Q: The target is an acyl-CoA thioesterase from Candidatus Lokiarchaeota archaeon: MSDLKDNFVKRLLSVKDSIKVKVRFDDTDAMGVVHFKNYLIYLDDGFVAFMNQIENPVEIAVVKEGIVFPVKKIDIVYENFAKFGDYIIVNTQIKEVGKSSITFLHQMYRKSDNALLAKVECIRLIMNLQTKELLNAQKFLTKYV

The starting binder is an antibody Fv: VH: EVQLVESGGGLVQPGGSLRLSCAASEFSVSIPVISWVRQAPGKGLEWVSVITWDSETDYADSVKGRFTISRDNSKNTLYLQMNSLRAEDTGVYYCARYLVRILGYWGQGTLVTVSS VL: DIQMTQSPSSLSASVGDRVTITCQASQDIGNSLNWYQQKPGKAPKLLIFDTSNLNTGVPSRFSASGSGTDFTFTISSLQPEDIATYYCHQDVSDELTFGQGTRLEIK

Structure prediction before any mutation:
């Protein structure tokens, strides 16, 4: 049982999830390009989709278990622009599992030509909302295993 | 320990219907991704159907429109409703629980025979 | 759909022999390939995940390697309890695909 959980965490580090998001008119500025802040919406979409893929849905954690994921740090490098009507491919993976944190790597590409749009490292804490206590990341990731 | 126990298999005529059950213990069927996988006599494994935590479902082309996967959280049980059964549906049916795209827990299987 | 082709379909070997089974994917699946063992009358059991990682409790005589489209599963010294059918399995798509299986028998 515990050995299966250790193998599961090792597997999670190799998982890569990919989603497609459509650039909405509201995402863009007056020049018709995605405002830099709205890439944060896309990385959140990637985070939620990744957690669904590893069978640990954010909706259940937040709504039913009172677990929240405050962002501690985001590091973004922007390489190219996206426009209204573009599709963005958001690739998400875990870079590192800390004691009470998970570092996500998000890589975002324009679907039409595979141009890299942004590369993101995002550190999220795992916290019980009611008690404000930080939770052990490995235990959180394996709670259904 | 995590267990999956299939039941409801049996002999049925072509065109008939059968409902398989998969009872889970030591985990809730409402969280993990769970699949039905079948094996015709002397043949390999064939994926049949999958259900996710948010009740999205998918089916192999060979059963699409005839089979329906579902779950009853109050009974902690997964179902496979099989309609319009054909001889090629004959086999052992396993339910299997995913551990992120790998099938880490399997039941013992239940035999379905579709024969005149 | 991703097609998985195992080779050979059956194999007969002596105790102590080195046994090799191959699996080829119809397109690049990275390292998303797993190996299952199924003994007669039993449900399949996961042996190896993500190309080369041994599942807990699996003897060290089992190993696997590969990437992309070509994967290899090896038993370094065949034991009598290794009589089984072995399946490769890709997990890139939601429609999971198994190889057709390799039946392994002792001479």
């Amino acid at each position: 049982m515990s050995d299966l959980k250790d193998n599961f965490v090792k597997r999670l580090l190799s998982v890569k999830d990919s989603i497609k998001v459509k650039v909405r008119f509201d995402d863009t500025d007056a020049m018709g390009v995605v405002h830099f802040k709205n890439y944060l919406i896309y990385l959140d979409d990637g985070f939620v989709a990744f957690m669904n893929q590893i069978e640990n849905p954010v909706e259940i954690a937040v709504v039913k278990e009172g677990i929240v994921f405050p962002v501690k740090k985001i590091d973004i490098v922007y390489e190219n622009f996206a426009k209204f009507g573009d599709y963005i491919i958001v690739n998400t993976q875990i870079k590192e599992v800390g004691k009470s944190s998970i570092t996500f790597l998000h890589q975002m590409y324009r679907k039409s030509d595979n141009a890299l749009l942004a590369k993101v490292e995002c550190i999220r804490l795992i916290m019980n909302l009611q008690t404000k206590e930080l939770l052990n990341a490995q235990k959180f990731l394996t709670k259904y295993v | 320990e995590v267990q999956l126990v299939e039941s409801g298999g049996g002999l049925v005529q072509p065109g008939g219907s059968l409902r398989l059950s998969c009872a889970a213990s030591e985990f809730s069927v409402s969280i993990p991704v769970i699949s039905w996988v079948r094996q015709a006599p002397g043949k390999g494994l064939e994926w049949v159907s999958v259900i996710t935590w948010d009740s999205e479902t998918d089916y192999a082309d060979s059963v699409k429109g005839r089979f329906t996967i579902s779950r009853d959280n109050s009974k902690n049980t997964l179902y496979l409703q099989m309609n319009s059964l054909r001889a090629e549906d004959t086999g052992v049916y396993y339910c299997a629980r995913y551990l992120v795209r790998i099938l880490g827990y399997w039941g013992q299987g239940t035999l379905v025979t579709v024969s005149s | 759909d991703i097609q998985m082709t195992q080779s050979p379909s059956s194999l007969s070997a002596s105790v102590g022999d080195r046994v090799t089974i191959t699996c080829q994917a119809s397109q690049d699946i990275g390292n998303s390939l797993n190996w299952y063992q199924q003994k007669p009358g039993k449900a399949p059991k996961l042996l190896i995940f993500d190309t080369s990682n041994l599942n807990t409790g699996v003897p060290s005589r089992f190993s696997a390697s590969g990437s992309g489209t070509d994967f290899t599963f090896t038993i370094s010294s065949l034991q009598p309890e290794d009589i089984a059918t072995y399946y490769c399995h890709q997990d890139v798509s939601d429609e999971l695909t198994f190889g057709q299986g390799t039946r392994l028998e002792i001479k």

Where do they meet?

A: At a largely helical site. Numbering each chain sequentially, heavy CDR3 lies against target F8, R11 and I54, heavy W53 covers the patch around target P57, and light D50 and D91 form salt bridges with target R11. All structures and binding effects here are computed estimates, untested by experiment.

Q: Taking the best design so far as the parent, what does heavy I102→L do?

A: It is predicted to destabilize the complex. The CDR3 isoleucine rests against target R11, while the leucine variant cannot be placed reliably. Both are equally large, so shape probably matters.

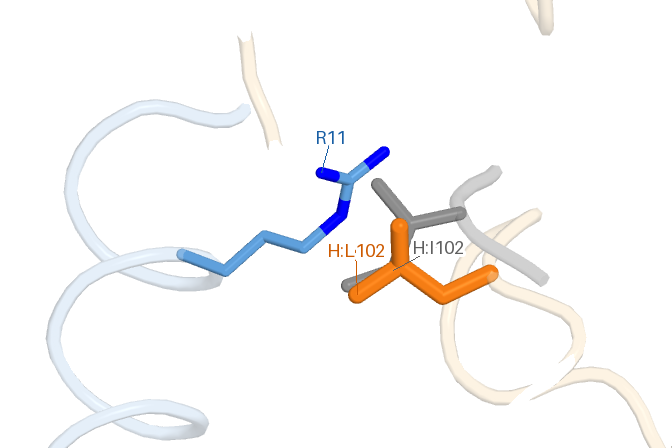
Heavy I102→L beside target R11, with the old side chain gray, the new one orange and the target blue. Here and below, any dashes link polar atoms that lie close in one sampled model; only those that persist from model to model count as bonds in the text.

Q: And heavy Y98→W?

A: The modelled interface improves, making this the parent. Either ring only grazes target E55, and light T56 loses hydrogen bonds to target D3 and N7, so the contacts do not explain the gain.

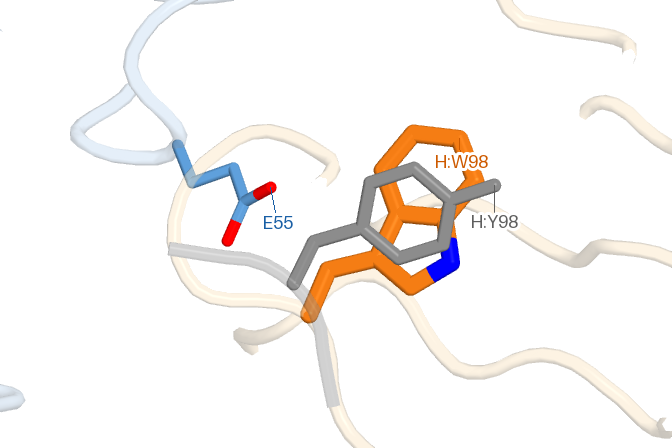
Heavy Y98→W with target E55.

Q: What about heavy W53→L?

A: The modelled interface deteriorates sharply. The CDR2 tryptophan spans target N52, P57, E59 and I60; with leucine, no dependable binding arrangement emerges. Leucine may be too small for that surface.

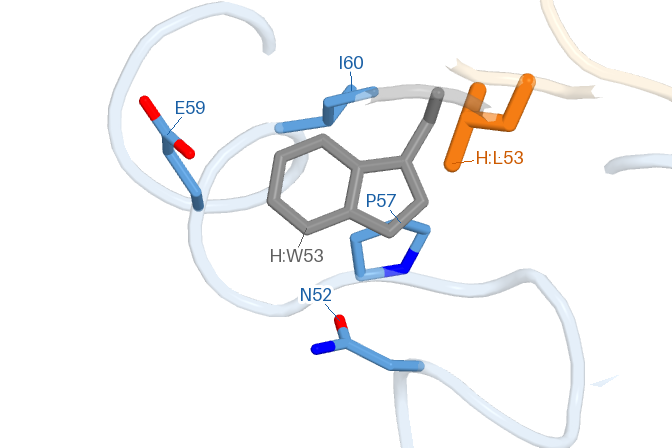
Heavy W53→L with target N52, P57, E59 and I60.

Q: And heavy W53→K?

A: It is predicted to destabilize the complex greatly, again leaving the placement uncertain. Lysine has length, but presumably cannot replace the ring's broad face.

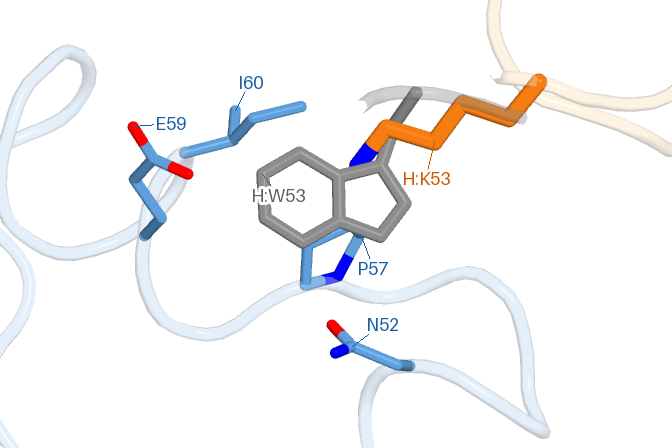
Heavy W53→K with target N52, P57, E59 and I60.

Q: How does light N53→L fare?

A: The prediction is about level, so the parent stays. This CDR2 asparagine sits against target N7, whereas leucine merely brushes target N7 and K10.

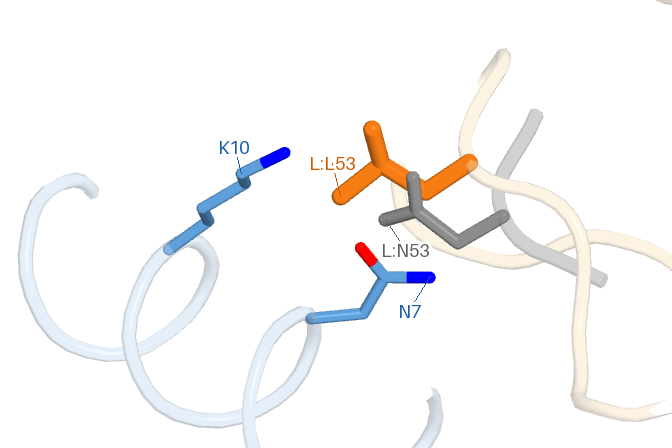
Light N53→L with target N7 and K10.

Q: What happens with heavy V100→L?

A: The modelled interface deteriorates. Valine nestles against target F8 and I54, its backbone hydrogen-bonding to target R11 and E55. The variant has no reliable placement; an extra carbon may crowd this spot.

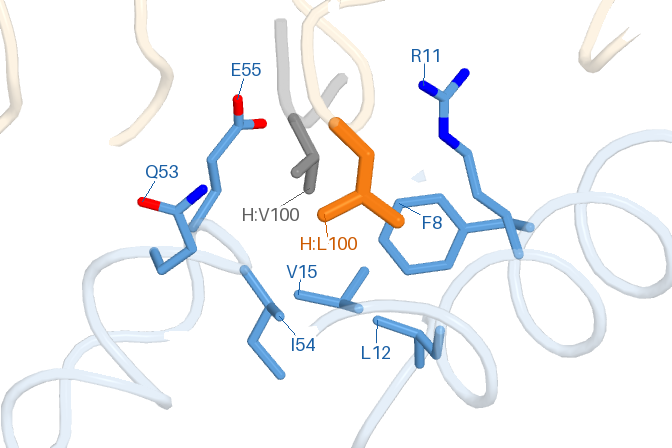
Heavy V100→L among target F8, R11, I54 and E55.

Q: And heavy R101→T?

A: This mutation is predicted to destabilize the complex severely. Arginine only skims target R11, Q53 and E55, and the variant's position is unresolved, so the contacts offer little explanation.

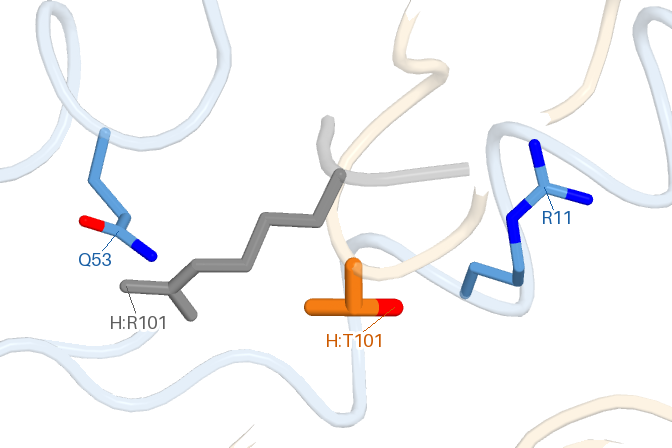
Heavy R101→T with target R11 and Q53.

Q: What does heavy L99→W do?

A: It is predicted to stabilize the complex and is kept. In the parent, leucine touches target V145; tryptophan instead reaches target L4, N7 and F8, with a backbone hydrogen bond to target R11. The larger ring plausibly covers this helix better.

Nearby, heavy V100 trades target F8 for V15, heavy V33 gains a backbone hydrogen bond to target E55, and light F49 settles against target R11.

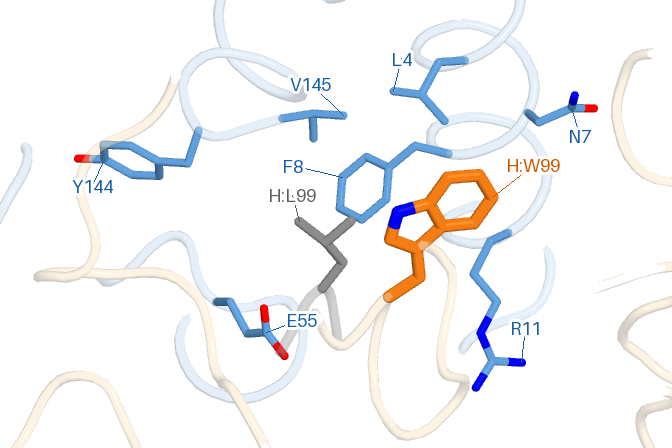
Heavy L99→W with target L4, N7, F8, R11 and V145.

Q: What about light L54→F?

A: The modelled interface holds about steady, and the mutation is not kept. A glancing contact with target N7 gives way to a backbone hydrogen bond with target K10. Heavy I31 gains packing against target E55 while light D50 loses it against target R11, perhaps an even trade.

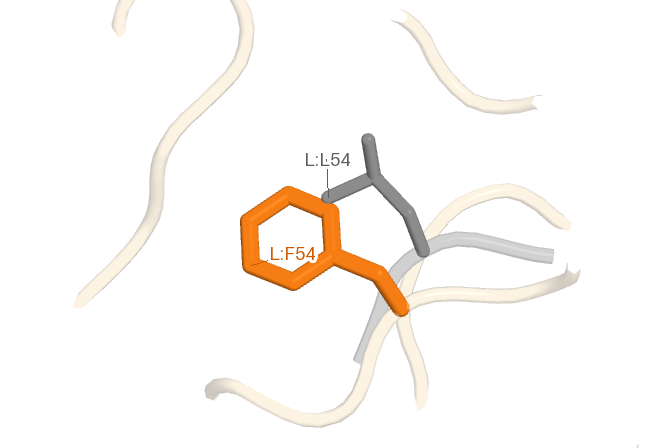
Light L54→F, with no target residue near enough to draw.

Q: And heavy I31→V?

A: Little changes in the prediction, so isoleucine stays. Valine keeps this CDR1 position's contact with target Y144 but loses target I60, suggesting that the latter contact contributes little.

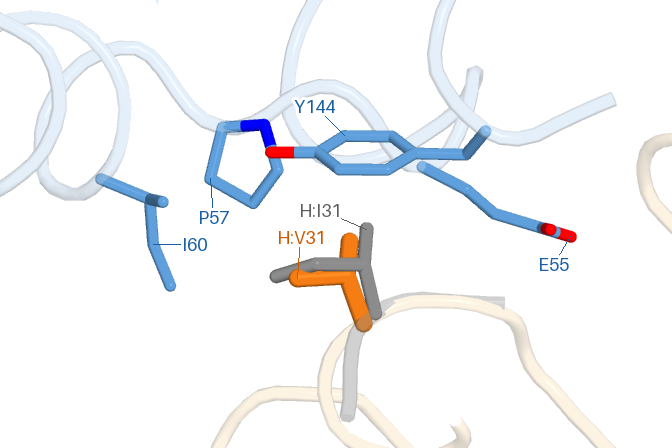
Heavy I31→V with target E55, P57, I60 and Y144.

Q: How does heavy V100→D fare?

A: The modelled interface deteriorates badly. Valine now lies against target V15, Q53 and I54, and the aspartate variant finds no convincing fit. Burying a charge in these largely nonpolar surroundings is probably costly.

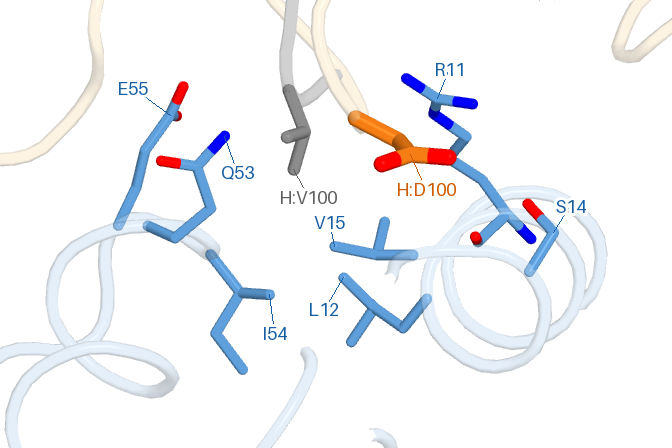
Heavy V100→D laid onto the parent's pose, with target R11, V15, Q53 and I54.

Q: What happens with heavy F27→I?

A: The modelled interface improves, and this variant becomes the parent. Both side chains make only marginal contact with target Y144, so the benefit may be indirect. Heavy R97 gains a salt bridge to target E55, which heavy I31 now also touches, and light T56 gains a backbone hydrogen bond to target N7. Light D50 loses its packing against target R11.

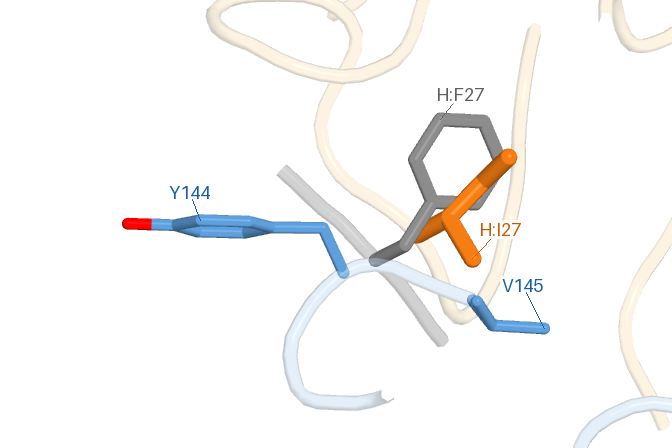
Heavy F27→I with target Y144 and V145.

Q: And heavy V100→L on this parent?

A: Here it is predicted to destabilize the complex strongly. Valine fits against target V15, Q53 and I54, with a backbone hydrogen bond to target R11; leucine again yields no trustworthy arrangement. Being hydrophobic is apparently not enough.

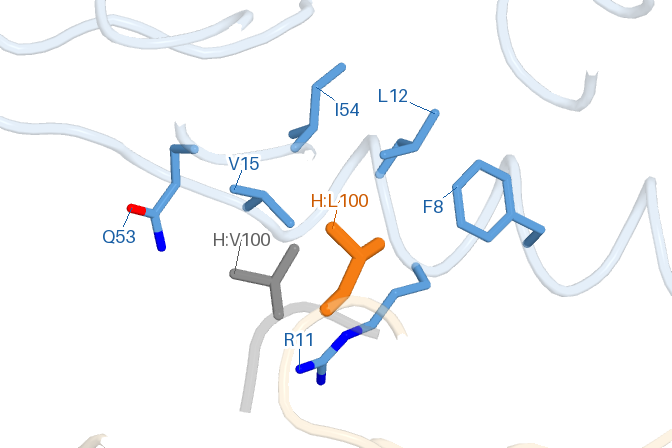
Heavy V100→L among target R11, V15, Q53 and I54.

Q: What about heavy P32→F?

A: The modelled interface deteriorates greatly. Proline leans on target Y144, whereas phenylalanine hardly reaches target E55, and heavy I31 loses its own packing there. Proline's rigidity may help shape CDR1, or the ring may be too bulky.

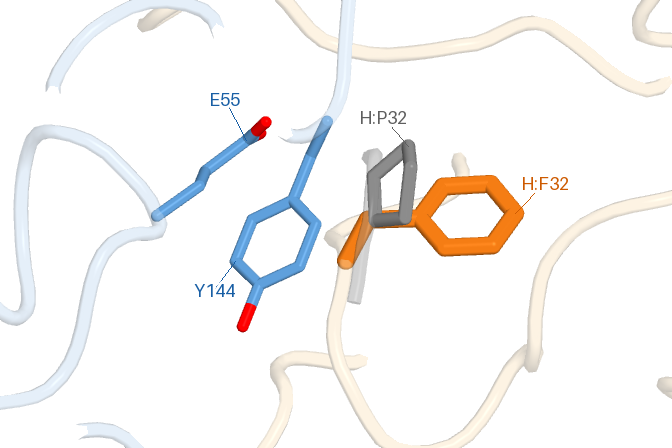
Heavy P32→F with target E55 and Y144.

Q: What does light N53→L do on this parent?

A: This time it is predicted to stabilize the complex and is carried forward. Asparagine has no consistent target contact here, while leucine lies against target N7, K10 and R11, plausibly using the nonpolar stems of the two charged residues.

The binder also shifts. Heavy R97 meets target Y144, heavy W99 reaches target V145, and heavy V100 gains a backbone hydrogen bond to target E55. Heavy I31 and P32 release target Y144, and heavy I31 also leaves target E55.

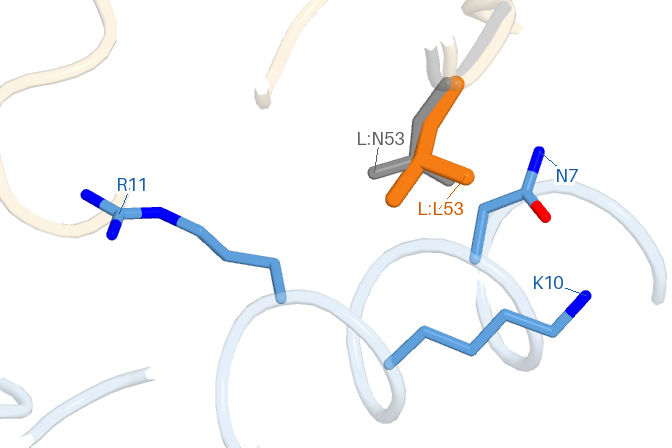
Light N53→L with target N7, K10 and R11, the old binder laid onto the new pose.

Q: And heavy W53→K in this setting?

A: The modelled interface deteriorates steeply. Tryptophan covers target N52 and P57; lysine touches target E55, P57 and I60 and hydrogen-bonds to that glutamate's backbone. Heavy S30 gains packing and a hydrogen bond with target Y144, and heavy V100 regains target F8. These additions apparently cannot make up for the ring.

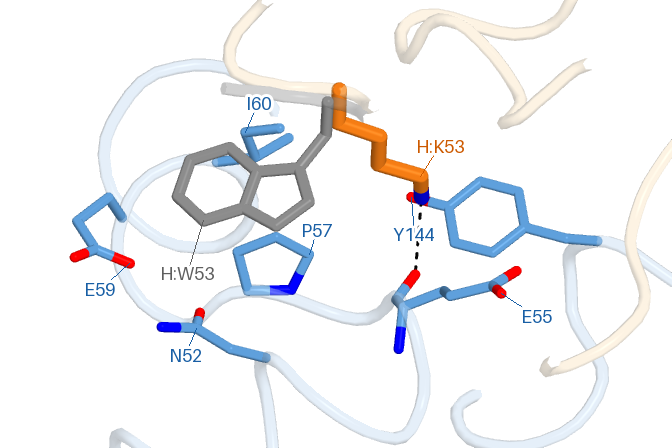
Heavy W53→K with target N52, E55, P57, I60 and Y144.

Q: Which design comes out best?

A: The one carrying heavy F27→I/Y98→W/L99→W and light N53→L. Its interface is modelled with confidence and is much improved over the start: VH: EVQLVESGGGLVQPGGSLRLSCAASEISVSIPVISWVRQAPGKGLEWVSVITWDSETDYADSVKGRFTISRDNSKNTLYLQMNSLRAEDTGVYYCARWWVRILGYWGQGTLVTVSS VL: DIQMTQSPSSLSASVGDRVTITCQASQDIGNSLNWYQQKPGKAPKLLIFDTSLLNTGVPSRFSASGSGTDFTFTISSLQPEDIATYYCHQDVSDELTFGQGTRLEIK

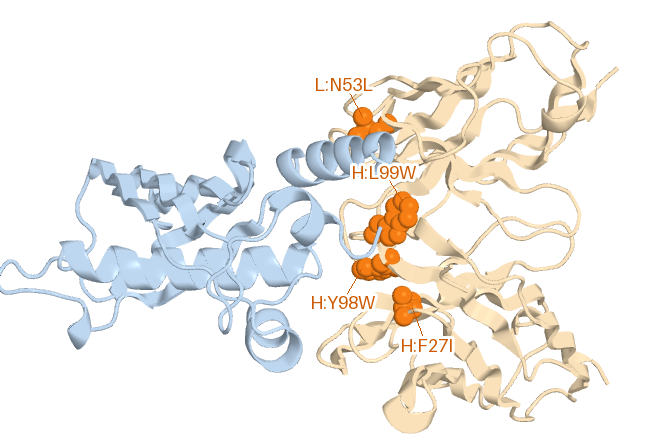
The final complex, target pale blue and binder pale orange, with mutated side chains as orange spheres.

Q: What does this target want from a binder?

A: The predictions favor two broad rings: heavy W53 over target N52 and P57, and heavy W99 against target L4, F8 and V145. They favor compact heavy V100 beside target I54, its backbone bonded to target R11 and E55, and heavy I102 against target R11. In the best model, opposite charges pair up: light D91 with target R11, and heavy R97 with target E55.

Light L53 is favored along target N7, K10 and R11, though only in the later parent. Heavy I27, W98 and R101 are preferred for less clear reasons, the arginine despite lying near the like charge of target R11.

The predictions argue against leucine or lysine at heavy 53, leucine or aspartate at heavy 100, threonine at heavy 101, leucine at heavy 102 and phenylalanine in place of heavy P32.